# Side-chain choices for a minibinder against acylphosphatase

The target was an acylphosphatase from Actinomycetes, possibly a single domain of the full protein. Its binding site centred on a helix bearing both hydrophobic and charged side chains, bordered by loops and several arginines.

Target sequence: MSSTTRATLFVRGRVQGVGFRWWTRARALELGLVGHARNMDDGRVEVVAEGPPSALDRLEELLREQPSTTRRPGSVTTVVRQDSSAKGAAAGFVER

Starting sequence of the 94-residue minibinder: SLEGKSVRQQLAAVFGYMIGALFAELEEAGVDTSDYTDADDDELYDIFIDSLRRGESKEDILRKFVAKFPHLERYFRKFIAENYDQLLAIVKSE

Computed backbone of the complex, before any changes:
Amino acid sequence: MSSTTRATLFVRGRVQGVGFRWWTRARALELGLVGHARNMDDGRVEVVAEGPPSALDRLEELLREQPSTTRRPGSVTTVVRQDSSAKGAAAGFVER
Amino acid sequence: SLEGKSVRQQLAAVFGYMIGALFAELEEAGVDTSDYTDADDDELYDIFIDSLRRGESKEDILRKFVAKFPHLERYFRKFIAENYDQLLAIVKSE
């Protein structure tokens, strides 16, 4: 079984107020990831995800690709990724 | 890829695809969305799902959406028409 890693991805662009958090949650759920996406005060979106490294790599690829193959709303100019130890995040991508 | 997911997970994933598509369409059409925030995404989700659980119609859902953003009526109408049956089927599978 693949190990579980935590990635924090900081996404800059026109990513707030355009449905980007919900799009991100949908992609993460399909990839078997847990975590969350939240708006930062500086206009970025913070995406925190835990799961297999291959799924995290795929999520990052979807966030970076131009043009989007998945109808990603808004626009993405920069993605910065930081890996860390998994903390057992709840399934916050789909929780209300 | 949604096989084996809970109802809540299925609803969130389907809604996420749908809202992304809505915004792609609004951008392509040049529609002003400056008054729309990410909090409104969450509210539209709640309205849609709560209405489906209460057995409310497409028109009931549209009325609630339009109350917030009347200038988006035709886009909301299309959004609801295209997605109502799929979301309802998931809600009924609870």
């Amino acid at each position: 079984m693949s190990s579980t890693t935590r990635a924090t991805l900081f996404v800059r662009g026109r990513v707030q107020g355009v449905g980007f958090r919900w799009w991100t949650r949908a992609r993460a759920l399909e990839l078997g990831l847990v975590g969350h996406a939240r708006n930062m005060d500086d206009g970025r979106v913070e995406v925190v995800a835990e799961g297999p490294p291959s799924a995290l790599d795929r999520l990052e690829e979807l966030l970076r690709e131009q043009p989007s193959t998945t109808r990603r709303p808004g626009s993405v100019t920069t993605v910065v990724r930081q890996d860390s130890s998994a903390k057992g995040a709840a399934a916050g991508f789909v929780e209300r | 890829s949604l096989e084996g997911k809970s109802v809540r997970q299925q609803l969130a994933a389907v809604f996420g695809y749908m809202i992304g598509a809505l915004f792609a369409e609004l951008e392509e059409a040049g529609v002003d969305t400056s008054d729309y925030t990410d909090a409104d995404d969450d509210e539209l989700y709640d309205i849609f799902i709560d209405s489906l659980r209460r057995g409310e119609s497409k028109e009931d859902i549209l009325r609630k959406f339009v109350a917030k953003f009347p200038h988006l009526e035709r886009y909301f109408r299309k959004f609801i028409a295209e997605n109502y049956d799929q979301l309802l089927a998931i809600v009924k599978s609870e």

All structures and binding effects described here were computed, and none was measured.

The binder's first helix lay across target Leu29, Trp22 and Val18, while its second presented aspartates to target Arg21 and Arg96. Each variant was compared with its parent, meaning the best design up to that point. All mutations were in the binder.

## The first helix and its surroundings

Ala13Ile was predicted to strengthen binding greatly. Both the old and new side chains rested against target Leu29, but the larger, branched isoleucine probably covered that hydrophobic surface more fully. Binder Ser1 also gained a backbone hydrogen bond to target Glu30, and binder Lys5 settled against the same glutamate. This variant became the parent.

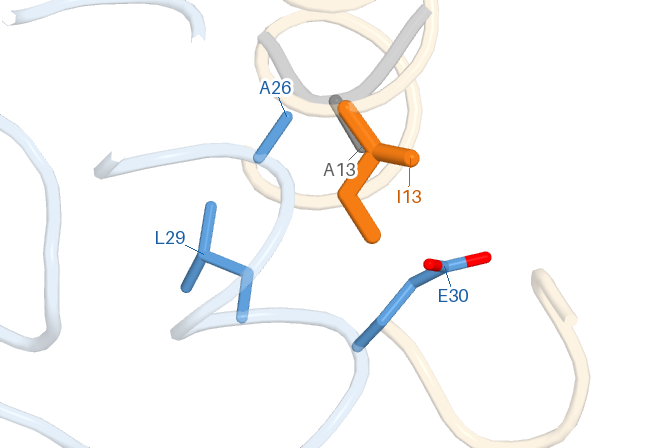
Ala13Ile beside target Ala26, Leu29 and Glu30, with the old side chain in gray, the new one in orange and target residues in blue. The close-ups each come from a single predicted structure, whose polar contacts are dashed; some don't hold up in repeat predictions, and the text doesn't count them.

Ala12Phe with Tyr45Phe was expected to hurt badly, and the parent was kept. Binder Ala12 had only grazed target Trp22, Ala26 and Leu29, while Tyr45, on the binder's second helix, had leaned on that tryptophan. The variant could not be placed reliably on the target. A rigid ring may have crowded position 12, but the lost hydroxyl at 45 could also have mattered.

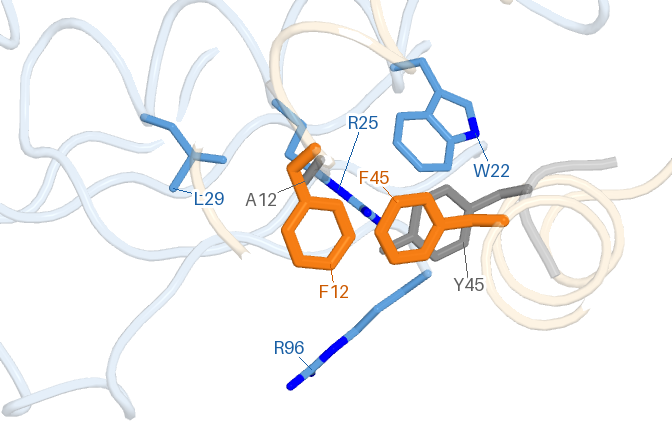
Ala12Phe and Tyr45Phe, shown with target Trp22, Arg25, Leu29 and Arg96.

Combining Ala12Met and Phe23Trp was predicted to weaken binding, so neither was retained. The methionine reached target Trp22, Arg25, Leu29 and Glu95, and the tryptophan added target Gly17 to the existing contact with Val18. Meanwhile, binder Tyr17 lost contact with target Ala26. The added bulk may have disturbed the seating of the helix, even while touching more of the target.

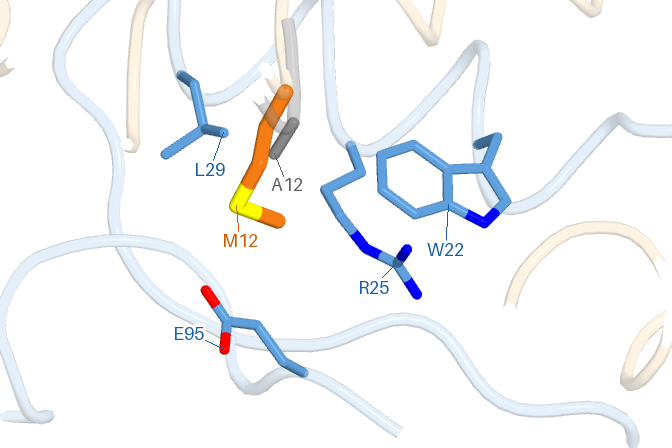
Ala12Met among target Trp22, Arg25, Leu29 and Glu95.

Lys5Met plus Glu25Arg was predicted to be strongly deleterious and was set aside. In the binder's opening loop, methionine only brushed target Glu30, where lysine had packed. Binder Ser1 lost its hydrogen bond there, and binder Tyr17 left target Ala26. On the first helix, the new Arg25 put a positive charge near target Arg71, making repulsion a plausible contributor.

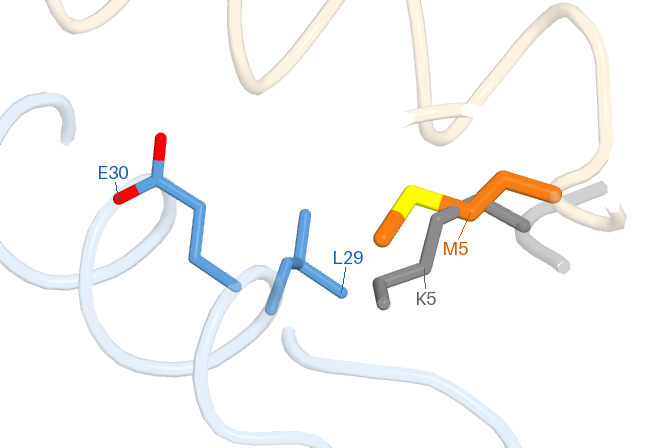
Lys5Met near target Leu29 and Glu30.

Glu27Leu was predicted to be neutral, leaving the parent unchanged. Late in the first helix, the glutamate had formed a salt bridge with target Arg14 and a hydrogen bond to the backbone of target Gly74. Leucine exchanged these for packing against target Val18, while binder Gln9 lost contact with target Leu29. The hydrophobic gain may have roughly offset the losses.

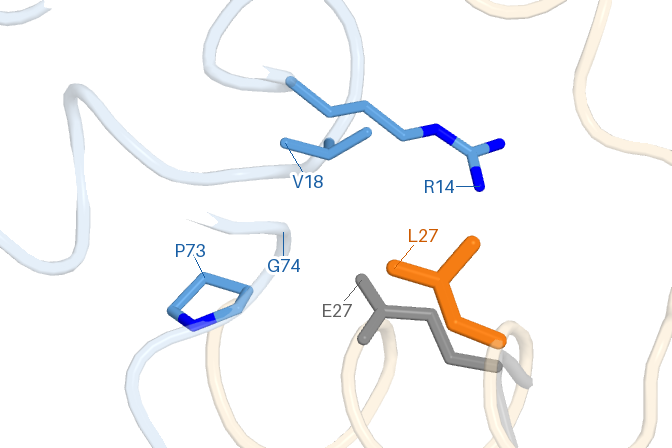
Glu27Leu with target Arg14, Val18, Pro73 and Gly74.

Together, Phe23Pro and Ala24Arg were predicted to weaken binding sharply, and both were dropped. The positions still touched target Val18 and Arg71, respectively, though binder Tyr17 came away from target Ala26. Either mutation could have been costly: proline lacks the amide hydrogen that helps hold a helix together, and the new arginine faced a like charge on target Arg71.

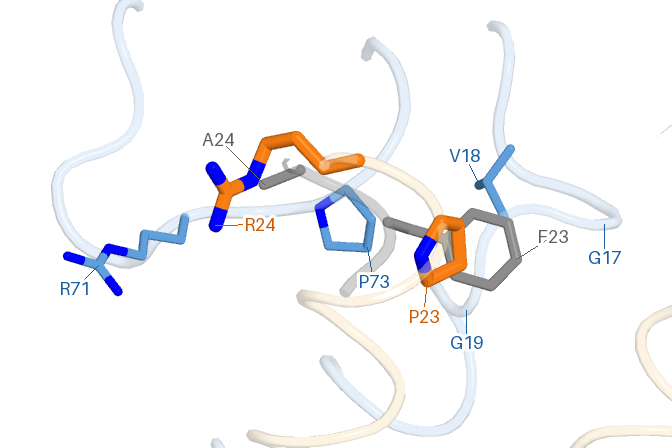
Phe23Pro and Ala24Arg near target Val18, Gly19, Arg71 and Pro73.

## The target's central helix and the binder's acidic patch

Gly16Phe with Asp38Gln was expected to hurt severely and was not carried forward. Binder Gly16 had sat just at the surface of target Trp22, Trp23 and Ala26, perhaps with no room for a ring. Asp38, on the binder's second helix, had formed a salt bridge with target Arg21 and hydrogen bonds to target Asn39 and the Gly17 backbone. No dependable arrangement emerged for the variant, so crowding and loss of that network both remained possible causes.

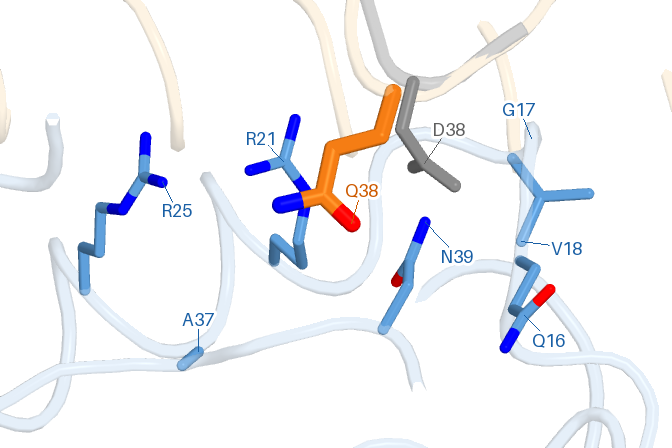
Asp38Gln, with the variant laid onto the parent's pose, near target Gln16, Gly17, Arg21 and Asn39.

The pair Tyr36Leu and Asp38Ser was predicted to be highly deleterious, so the parent stood. Neither new side chain kept a stable contact with the target, and binder Lys5 left target Glu30. Tyr36, in a binder loop, had merely skimmed target Gly17. The likelier cost was therefore at 38, where a short, uncharged serine did not reproduce the aspartate's polar network.

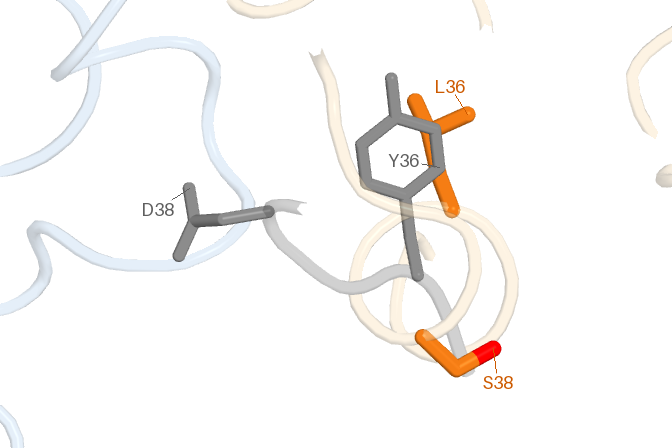
Asp38Ser and Tyr36Leu, with the old binder laid onto the new pose.

Ala12Ile together with Tyr17Arg was predicted to strengthen binding. Isoleucine packed against target Trp22 and Leu29, which alanine had hardly reached. The tyrosine had hydrogen-bonded to target Arg27 and Glu30, whereas arginine formed a salt bridge with Glu30 despite lying near the positive Arg27. Binder Lys5 gained a hydrogen bond to the target Leu29 backbone, as it and Ser1 released target Glu30. Both mutations entered the parent, although this comparison could not divide the credit.

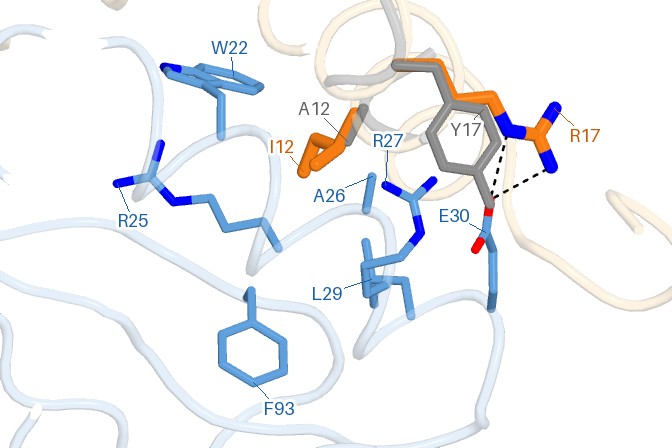
Ala12Ile and Tyr17Arg with target Trp22, Arg27, Leu29 and Glu30.

Arg8Met was expected to make little difference and was not adopted. Near the start of the first helix, a glancing contact with target Val94 gave way to packing against target Gly92. This edge of the interface seemed to accept either a charged or a hydrophobic side chain.

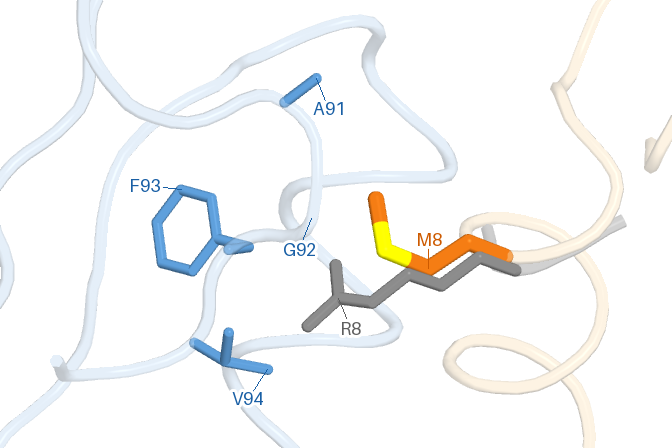
Arg8Met beside target Ala91, Gly92, Phe93 and Val94.

Introducing Asp38Phe and Asp42Phe was predicted to weaken binding greatly, and the variant was discarded. Binder Asp42 had formed salt bridges with target Arg21 and Arg25 and a hydrogen bond to target Trp22. Its replacement lay against target Trp22, Arg25 and Arg96, while binder Phe38 found no lasting partner. The binder shifted, losing contacts with target Gly19 and the Leu29 backbone. Aromatic packing apparently could not replace charge pairing on this basic surface.

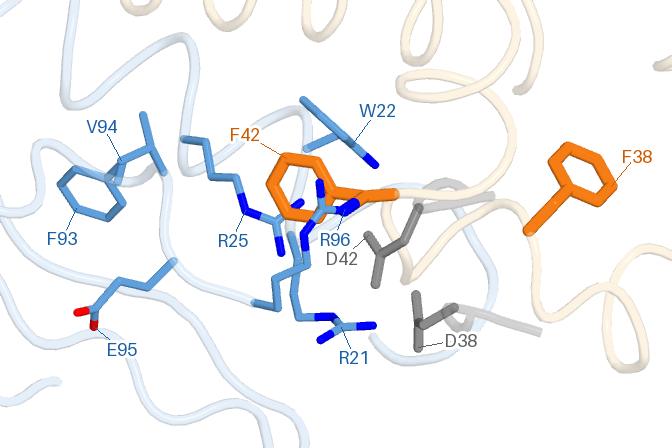
Asp38Phe and Asp42Phe, shown with target Arg21, Trp22, Arg25 and Arg96.

## Charges near target Arg71 and Glu30

Glu25Gln was predicted to be deleterious, so glutamate stayed. Both side chains made only marginal contact with target Arg71, and the contacts alone did not explain the result. Because glutamine keeps roughly the same shape but removes the charge, longer-range attraction to that arginine may have been lost. That reading also fitted the earlier variant containing Glu25Arg.

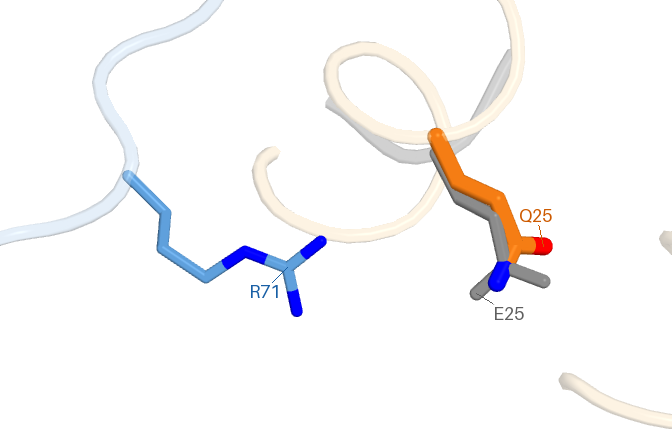
Glu25Gln near target Arg71.

The reversion Arg17Tyr was expected to hurt, and the parent kept its arginine. Tyrosine recovered hydrogen bonds to target Arg27 and Glu30 but gave up the salt bridge to Glu30. Binder Lys5 also lost its bond to target Leu29, and binder Asp42 its bridge to target Arg25. This single mutation isolated a predicted benefit of binder Arg17, probably owed partly to charge pairing.

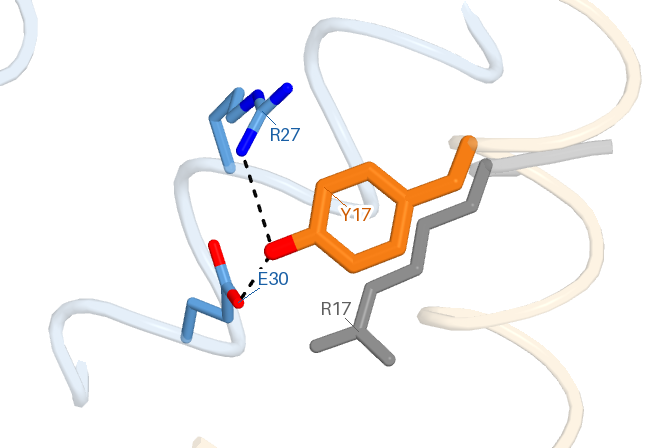
Arg17Tyr facing target Arg27 and Glu30.

## Packing from target Leu29 to Val18

Ile13Leu with Phe23Ala was predicted to leave binding about the same, and neither was kept. Leucine preserved the contacts with target Leu29 and Glu30 and added Ala26. Alanine still touched target Val18, exchanging Gly19 for Pro73. Unless opposing effects cancelled, position 13 accepted another aliphatic side chain and position 23 did not need its ring.

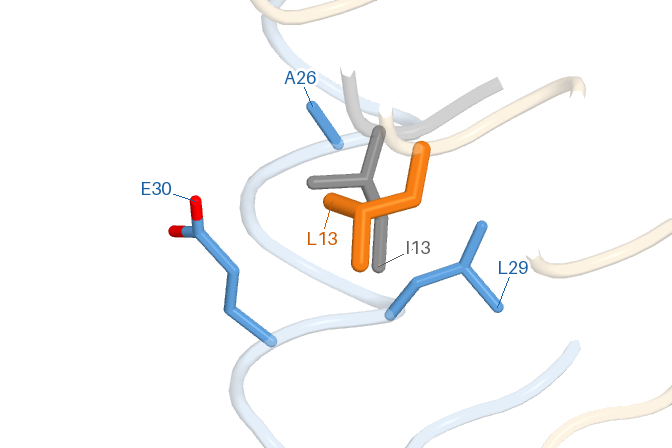
Ile13Leu beside target Ala26, Leu29 and Glu30.

Phe23Gly plus Phe79Tyr was predicted to be beneficial, and this variant became the parent. Glycine only skimmed target Val18 and Pro73, while binder Leu26 and Thr33 now packed against that valine. On the binder's fourth helix, Tyr79 hydrogen-bonded to target Arg71, where phenylalanine had made no consistent contact. Binder Asp38 lost its contacts with target Gln16 and Gly17. The gain could have come from repacking after removal of the ring, from the new hydroxyl, or from both.

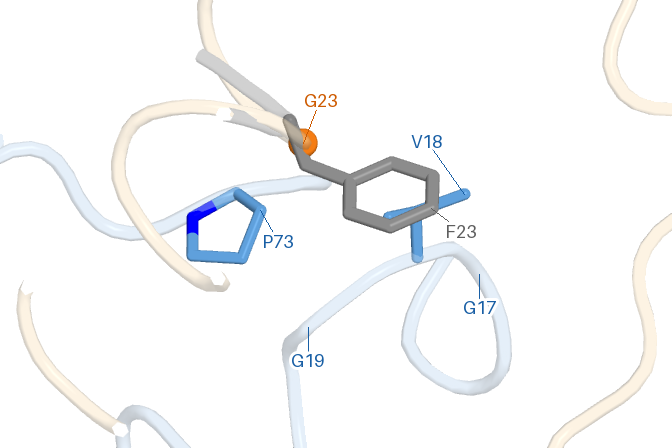
Phe23Gly with target Gly17, Val18, Gly19 and Pro73.

Ile12Ala combined with Asp60Glu was predicted to be neutral, so the parent was retained. Alanine gave up most of the packing against target Trp22 and Leu29, while position 60, on the binder's third helix, stayed out of steady contact with either side chain. This suggested that Ile12 contributed little in this background, consistent with Arg17 having supplied much of their joint gain.

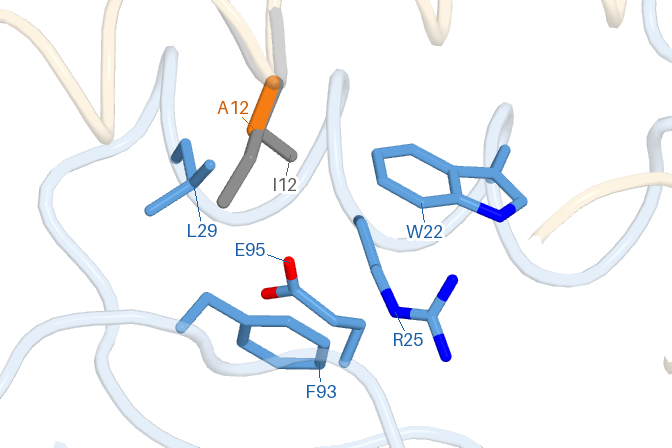
Ile12Ala near target Trp22, Arg25, Leu29, Phe93 and Glu95.

On its own, Tyr36Leu was expected neither to help nor to hurt, and tyrosine stayed. Both residues rested against target Val18. Binder Ile19 and Asp41 gained contact with that valine as binder Leu26 lost it. This tolerance pointed toward Asp38Ser as the costly member of the earlier pair, although the parent had changed in between.

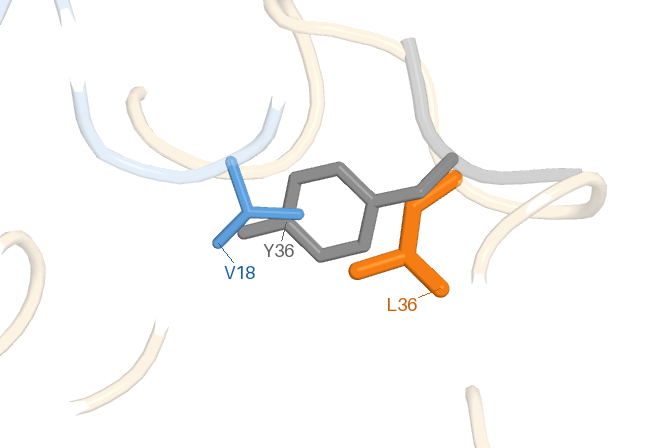
Tyr36Leu beside target Val18.

Gly20Met was predicted to weaken binding substantially and was rejected. The glycine, in the middle of the first helix, had lain lightly against target Gly19, Trp23, Arg71 and Pro73. Methionine pressed against target Trp23 and Pro73, but binder Arg8 and Leu26 lost their respective contacts with target Glu95 and Val18. The long side chain probably acted as a wedge where the helix needed to approach closely.

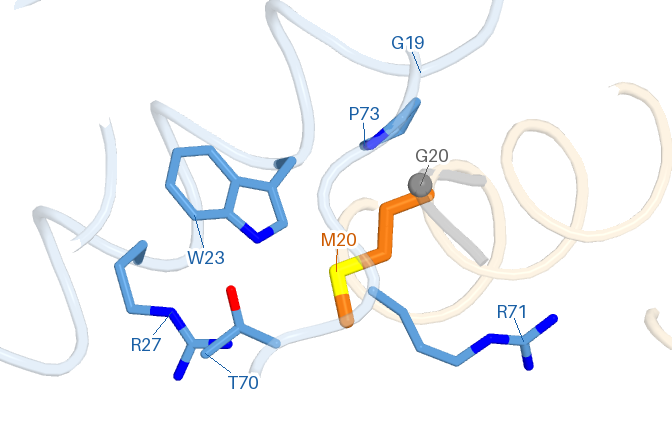
Gly20Met among target Gly19, Trp23, Arg71 and Pro73.

## The whole interface

The best design overall carried Ala12Ile, Ala13Ile, Tyr17Arg, Phe23Gly and Phe79Tyr. It was predicted to bind far better than the starting design, and its interface was modelled with confidence.

Final sequence: SLEGKSVRQQLIIVFGRMIGALGAELEEAGVDTSDYTDADDDELYDIFIDSLRRGESKEDILRKFVAKFPHLERYFRKYIAENYDQLLAIVKSE

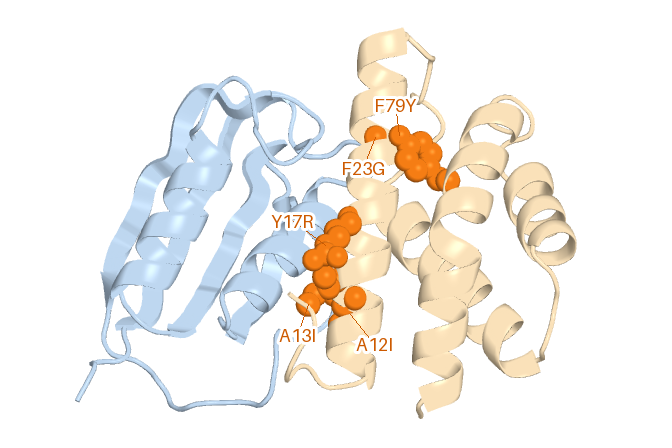
The final complex, with the target in pale blue, the binder in pale orange and side chains that differ from the start as orange spheres.

Along the target's central helix, the predictions favored a sizeable aliphatic residue at binder position 13 against target Leu29, and arginine at 17 paired with target Glu30. Binder Phe15, Ile19 and Tyr45 packed around target Trp22, though their individual contributions were not isolated. Binder positions 8, 27 and 36 tolerated the substitutions tried alone, and position 12 accepted alanine or isoleucine.

Opposite the target's arginines, the predictions favored acidic binder residues: Asp38 and Asp42 at the patch formed by target Arg21 and Arg25, and Glu25 near target Arg71. They also favored keeping glycine at binder position 20, and combining glycine at 23 with a hydrogen-bonding tyrosine at 79.

The clearest things to avoid, by these predictions, were bulk at binder position 20 and loss of the negative charge at 25. Paired mutations argued less directly against aromatic rings at 12 or 16, proline within the first helix, positive charges near target Arg71, and uncharged replacements for binder Asp38 and Asp42.